An isoleucine lies at the heart of this site, on a strand of the target, a cupin type-2 domain-containing protein. A 70-residue minibinder pairs its third strand with that strand and gathers hydrophobic side chains around the isoleucine.

Target sequence: MAFSVPFTTSIFPVDMNGNADIATHDKRIASSKLGIVNPGGTVLRYVDFAPGFESMMHRTQSLDFGIVLEGSIELILDSGEKRQLFRGDCCIQRGTNHAWRNPSDQEWVRVVYVLQDSNPVHIQGKPLKEYLGRSAGELPASGNER

Starting binder: MFRLTELEINPSSAVATLSFRDDRGRERKIIIVDPVDEETSAEEFLDLTFSFAPSLSPDDSDYSLKVTSS

Backbone model:
């Protein structure tokens, strides 16, 4: 699995005057403290999934749009449900614990994500928290729990 | 032009799949996944997912509804 982050935002509404949005993004990237979610804003992220790769189950405190650009990918929920997404299909991820699997043993998959900072979802009075599993330490914590 | 052809929900797993078909017969899906809340009824979950359907295809009147939980 490889990924890139072409852009982030850190406030809404975004202020593009004087390239303030670009300056803030550059500072955020240079800090090396960016997690999966950017507090107060968004992360635009491209992810390339190697043949046969399966991510760990994880949750972020965010509303995510995921759109398949190349290949097809399997969404795996902690309920055991699985859904296959083909090129052009979209997932609206509302803070679930989930994994992504490239079911092809030959082809790469590319997905673009827009991760939007969210208030926590409460289930039975308790907030759902960020959970990165064994990926803890590969990326910083997002720092957006509240 | 995309037309909604199927709305499938599984309230016990909190997943909805909206299937659309364009004028060339190609399928597109929007999959909406929500955290499971056992206190949410099937009707409440259906109402939630219906909010996504009108915004995507207001002209659709001929789609199938499939519910896979009690």
């Amino acid at each position: 699995m490889a990924f890139s982050v072409p852009f982030t935002t850190s406030i809404f509404p975004v202020d593009m005057n004087g390239n303030a949005d670009i300056a803030t993004h550059d500072k955020r990237i240079a800090s090396s403290k960016l997690g999966i979610v950017n507090p107060g804003g968004t992360v635009l992220r491209y992810v390339d999934f190697a043949p046969g790769f399966e991510s760990m189950m994880h949750r972020t405190q965010s509303l995510d749009f995921g759109i398949v650009l190349e290949g097809s990918i399997e969404l795996i929920l902690d309920s055991g449900e699985k859904r296959q997404l083909f090129r052009g299909d979209c997932c609206i991820q509302r803070g679930t614990n989930h994994a992504w699997r490239n079911p092809s043993d030959q082809e790469w998959v590319r997905v673009v994500y827009v991760l939007q900072d969210s208030n926590p979802v409460h289930i039975q009075g308790k907030p759902l928290k960020e959970y990165l599993g064994r990926s803890a330490g590969e990326l910083p914590a997002s720092g957006n729990e509240r | 032009m995309f037309r909604l052809t199927e709305l499938e929900i599984n309230p016990s797993s909190a997943v909805a799949t909206l299937s659309f078909r364009d004028d060339r017969g190609r399928e597109r899906k929007i999959i909406i996944v929500d955290p499971v809340d056992e206190e949410t009824s099937a009707e409440e979950f259906l109402d939630l997912t219906f909010s996504f359907a009108p915004s995507l295809s207001p002209d659709d009147s001929d789609y199938s509804l499939k519910v896979t939980s009690s």

All structures here are predictions, and every change in binding is computed rather than measured. Each trial mutates the incumbent, the best binder so far.

Problem: Binder Glu27 and Glu39 only graze target Asp89 and Gln124, respectively. What does E27D+E39W do?

Solution: The pair is predicted to weaken binding greatly. No reliable bound arrangement emerges, so contacts cannot show which mutation is responsible.

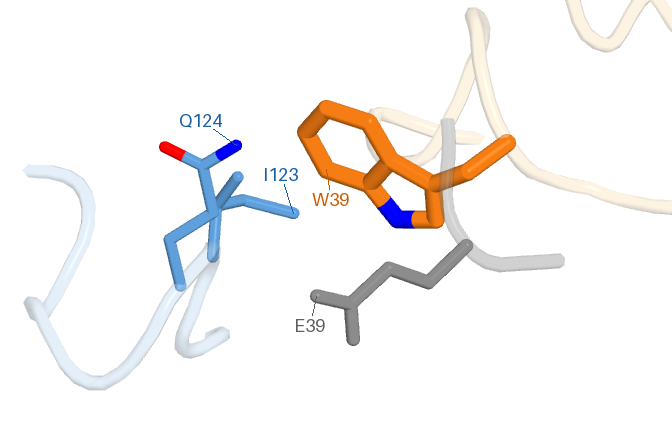
E39W near target Ile123 and Gln124, with the old side chain gray, the new one orange and target residues blue. Each close-up shows one of several predicted models, with close polar atoms joined by dashes; the text counts only contacts that most of the models share.

Problem: Binder Asp34, ending the third strand, forms a salt bridge with target Arg94, while Val36, in the following loop, brushes target Ile123. How does D34L+V36P fare?

Solution: It is predicted to impair binding. The leucine still lies against Arg94 but cannot pair with its charge, and the proline adds no contact. The lost salt bridge is a plausible cause, though proline may also constrain the loop.

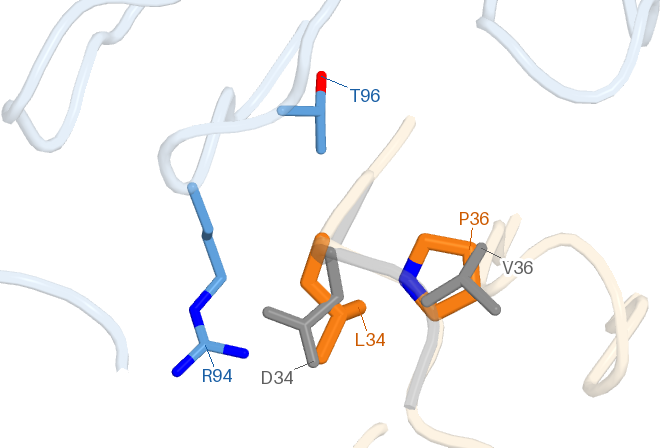
D34L+V36P beside target Arg94 and Thr96.

Problem: Val33, in the binder's pairing strand, rests against target Leu75, Leu77, Gln93 and Thr96. What follows from V33A?

Solution: The mutation is predicted to strengthen binding and joins the incumbent. Alanine keeps the Leu77 contact and the backbone hydrogen bonds to target Ile92 and Arg94. Binder Val15 now reaches target Leu77 and Glu81, and binder Thr17 hydrogen-bonds to target Arg83. A smaller side chain may let the binder's second strand settle closer.

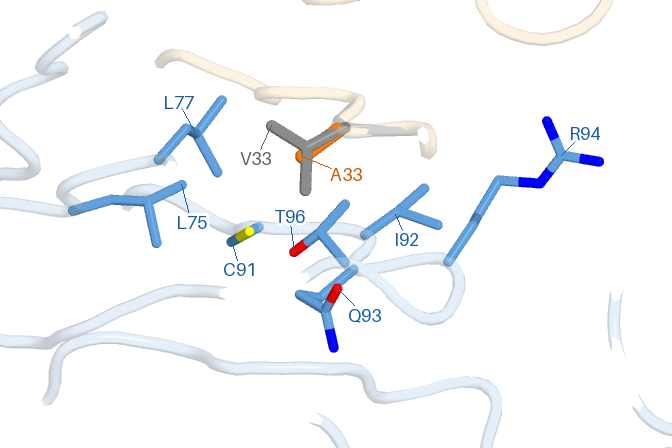
V33A among target Leu75, Leu77, Gln93 and Thr96.

Problem: Target Arg83 forms a salt bridge with binder Glu8, on the first strand, and a hydrogen bond with binder Thr17, on the second. What about E8Q+T17Q?

Solution: Predicted binding hardly changes, and the incumbent stays. Both glutamines hydrogen-bond to Arg83, suggesting that neutral polar partners can serve here.

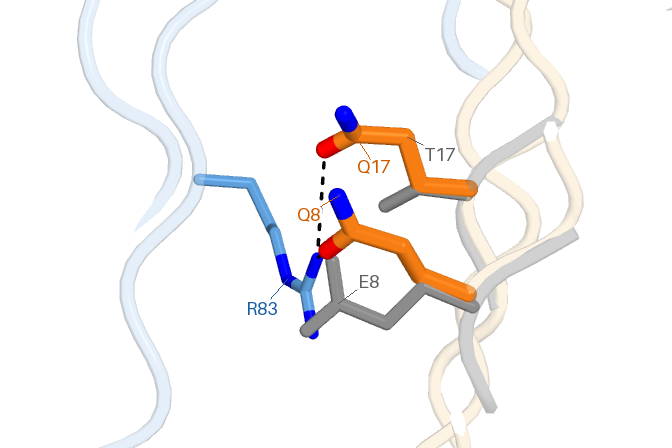
E8Q+T17Q around target Arg83.

Problem: Binder loop residues Val36 and Glu38 skim target Ile123 and Gln124. What is the effect of V36R+E38P?

Solution: Together they are predicted to improve binding, and both are kept. Arg36 forms a salt bridge with target Asp78 and touches Ser79 beside it. Pro38 rests on target Gln124, and binder Pro35 gains contact with target Arg94. Charge pairing and a stiffer loop could each contribute.

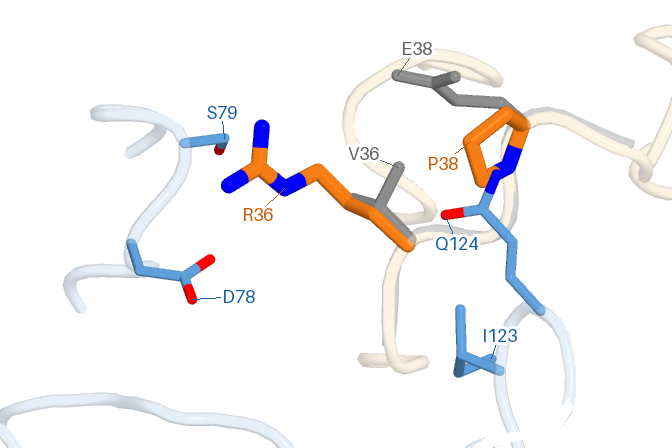
V36R+E38P with target Asp78, Ser79, Ile123 and Gln124.

Problem: Binder Ser13, in a loop, touches target Glu81, and Ile30, in the pairing strand, touches target Ile92. What does S13A+I30L bring?

Solution: This trial is predicted to strengthen binding and becomes the incumbent. Ala13 stays against Glu81, while Leu30 spans target Cys90 and Ile92. Broader hydrophobic coverage may help, although the mutations are not tested separately. Binder Val15 loses its contact with Glu81, and binder Thr17 its bond to target Arg83.

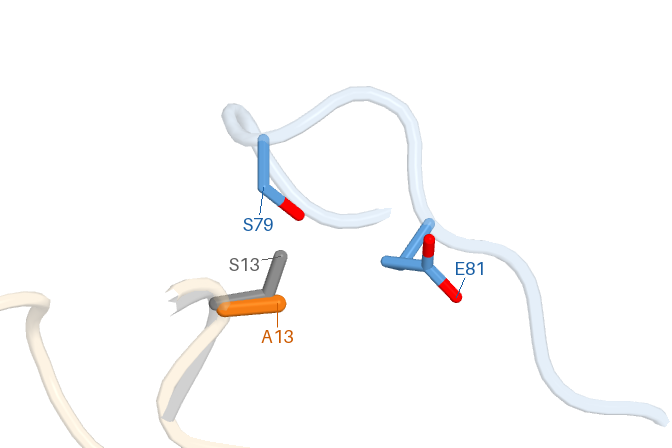
S13A near target Ser79 and Glu81.

Problem: Asn10, on the binder's first strand, hydrogen-bonds to target Glu81. What happens with N10S?

Solution: Binding is predicted to weaken. Serine keeps the hydrogen bond, but binder Ala33 loses contact with target Leu77. Reaching Glu81 with a shorter side chain may shift the binder.

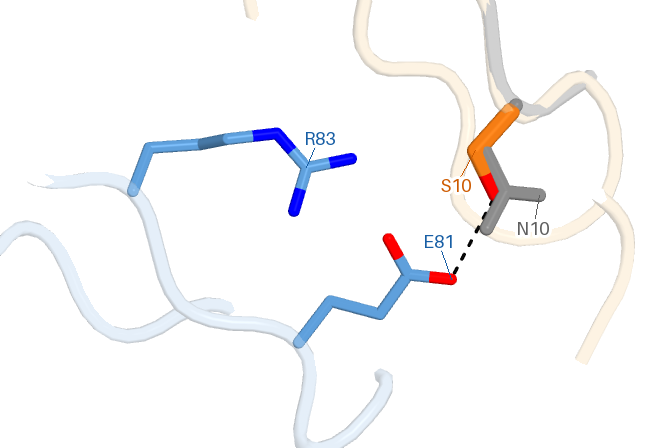
N10S beside target Glu81 and Arg83.

Problem: Binder Asp37 lies in a loop against hydrophobic target Ile123. How does D37F do?

Solution: It is predicted to impair binding severely. Phenylalanine finds no stable contact, and binder Arg36 ends up near the like charge of target Arg94. Binder Asn10 and Ala33 also lose their holds on target Glu81 and Leu77. The loop probably rearranges, disturbing the wider interface.

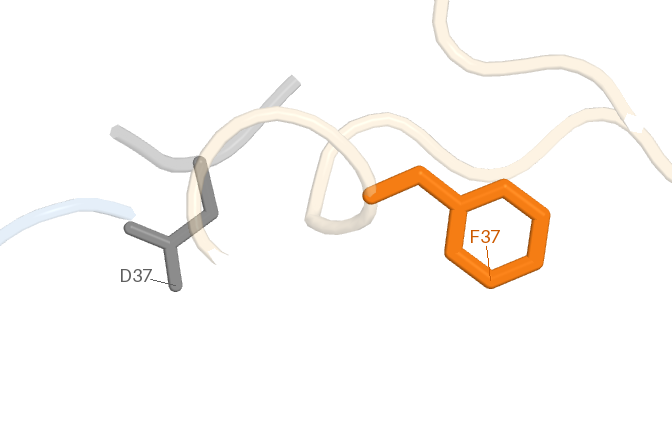
D37F, with the old binder laid onto the new pose.

Problem: Binder Leu30 covers target Cys90 and Ile92, while binder Pro35 nestles among target Arg94, Ile123 and Leu128. What comes of L30Y+P35Q?

Solution: The combination is predicted to weaken binding. Tyr30 keeps Cys90 but loses Ile92. Gln35 leaves Arg94, hydrogen-bonds to target Arg59 and touches target Val121. These gains apparently do not offset the lost packing or the loss of proline's rigidity.

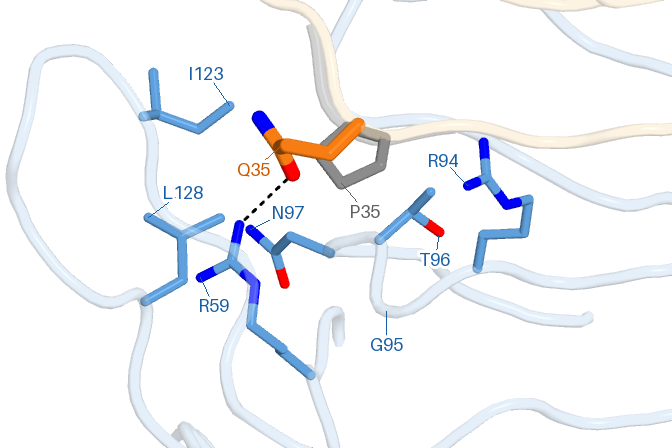
P35Q among target Arg59, Arg94, Ile123 and Leu128.

Problem: Binder Glu39 makes only glancing contact with target Gln124. What does E39D change?

Solution: Binding is predicted to stay about level, so the mutation is not kept. Aspartate retains the charge and the same faint contact, as might be expected at the interface's rim.

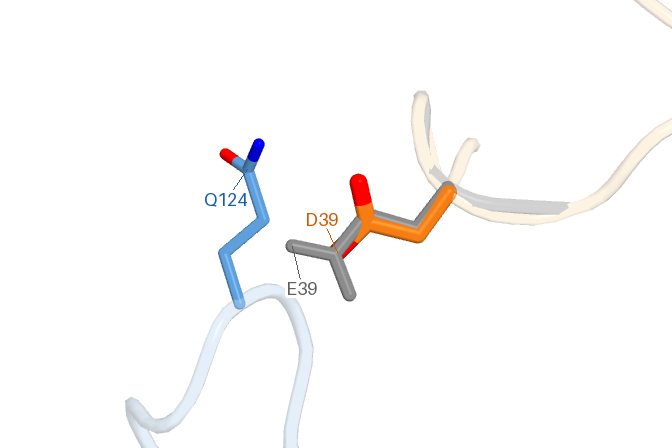
E39D near target Gln124.

Problem: Binder Asp34 pairs with target Arg94, and binder Pro38 leans on target Gln124. How does D34E+P38L compare?

Solution: The prediction is essentially unchanged, and the incumbent remains. Glutamate preserves the salt bridge, while leucine moves onto target Val121 and Ile123. That packing may be offset as binder Pro35 leaves Arg94 and Ile123, and binder Asp37 nears the negative target Asp78.

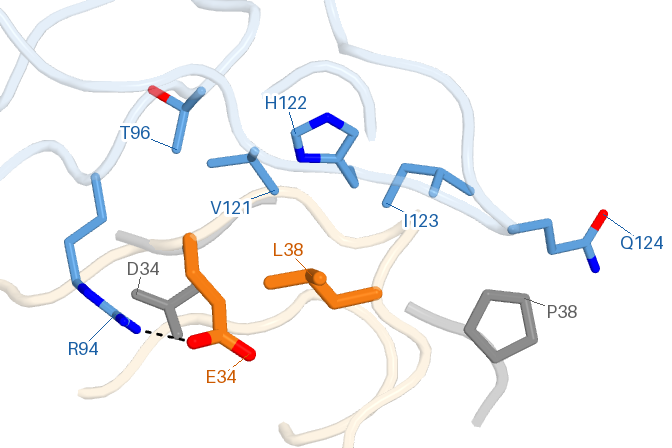
D34E+P38L with target Arg94, Val121, Ile123 and Gln124.

Problem: Binder Asp37 touches target Ile123, and the binder's terminal Ser70 hydrogen-bonds to target Glu81. What does D37F+S70N do?

Solution: It is predicted to weaken binding sharply. Asn70 touches Glu81 without the hydrogen bond, and Phe37 again has no steady partner. The other shifts match those of D37F alone, which probably explains most of the loss.

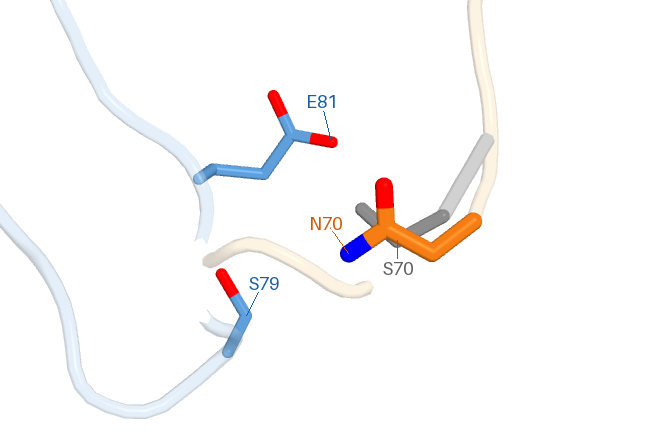
S70N beside target Ser79 and Glu81.

Problem: Lys29, in the binder's pairing strand, forms a salt bridge with target Asp89 and hydrogen-bonds to the backbone of target Gln84. Binder Arg36 pairs with target Asp78. What about K29M+R36D?

Solution: These mutations are predicted to impair binding greatly. Met29 keeps its own backbone bonds but loses both of lysine's polar side-chain links, and Asp36 has no lasting contact. Removing positive charges that face target aspartates is the likely cost.

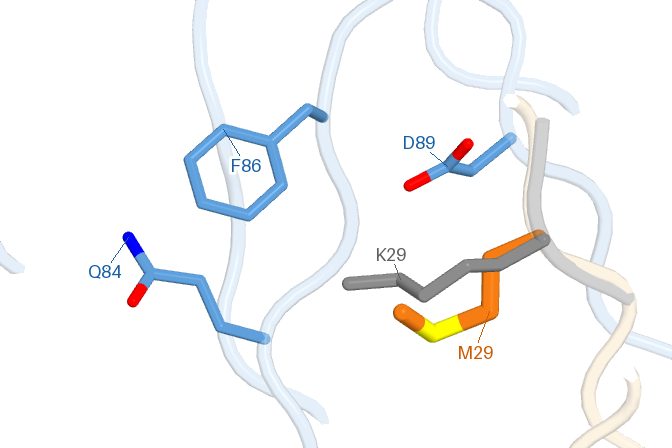
K29M with target Gln84, Phe86 and Asp89.

Problem: Binder Arg36 engages target Asp78 and Ser79, while binder Glu39 grazes target Gln124. What results from R36H+E39Y?

Solution: Binding is predicted to weaken. Histidine, shorter and mostly neutral, loses the salt bridge and only brushes target Ile123. Tyr39 settles on Gln124 as binder Pro38 leaves it, an exchange that probably cannot replace the charge pair.

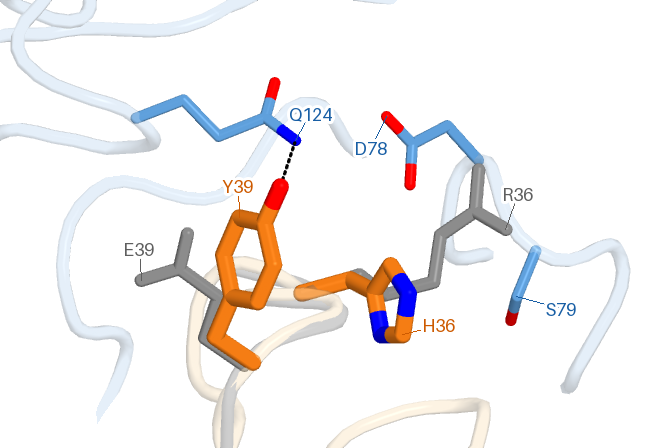
R36H+E39Y near target Asp78, Ser79 and Gln124.

Problem: Binder Lys29 links target Gln84 and Asp89, and binder Ile32 lies against target Ile92. How does K29V+I32V fare?

Solution: The pair is predicted to impair binding heavily. Val32 still touches Ile92, but Val29 loses the salt bridge and the Gln84 bond, and some distant contacts lapse. The parallel with the K29M trial points to lysine's loss, though neither trial isolates it.

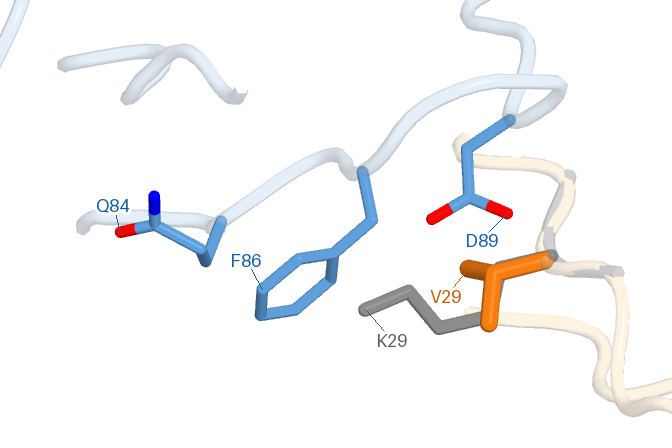
K29V beside target Gln84, Phe86 and Asp89.

Problem: Binder Ile31 sits against target Arg83, Leu85 and Cys91, with backbone bonds to target Cys90 and Ile92. What does I31W do?

Solution: It is predicted to weaken binding drastically. The binder can no longer be placed with confidence. Tryptophan may be too bulky to let the strands pair.

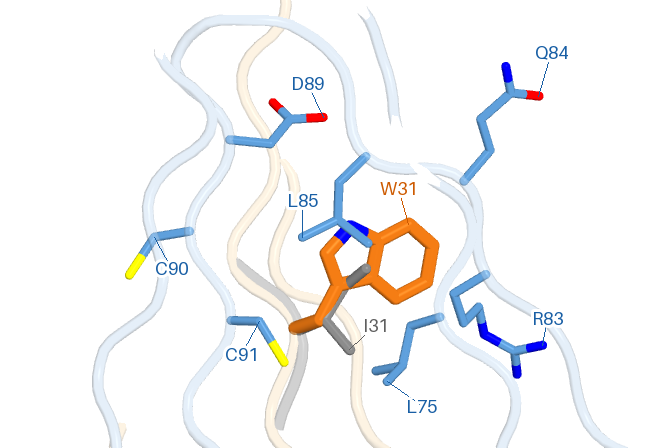
I31W among target Leu75, Arg83, Leu85 and Cys91.

The best design overall carries S13A+I30L+V33A+V36R+E38P. It has a confidently modelled interface and is predicted to bind far better than the starting binder.

Final binder: MFRLTELEINPSAAVATLSFRDDRGRERKLIIADPRDPETSAEEFLDLTFSFAPSLSPDDSDYSLKVTSS

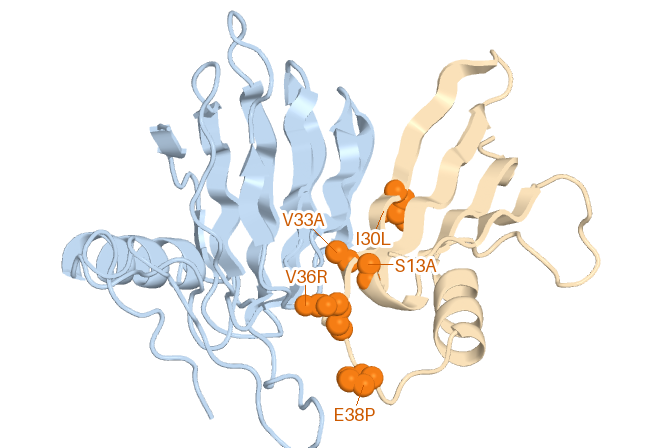
The final complex, with the target pale blue, the binder pale orange and side chains that differ from the start as orange spheres.

The predictions favor a binder strand whose backbone pairs with target Cys90, Ile92 and Arg94. Along it, they favor medium-sized aliphatic side chains at binder positions 30 to 32 and a small one at 33, with binder Phe52 helping to cover Ile92. Complementary charges flank this core: binder Lys29 for target Asp89, an acid at binder position 34 for target Arg94, and binder Arg36 for target Asp78. The preferred binder also sets Asn10 and Ala13 against target Glu81, and keeps its own loop's Pro35, Asp37 and Pro38. The predictions argue against large aromatics at binder positions 31 and 37, shortening Asn10 to serine, and combinations that give up those flanking salt bridges.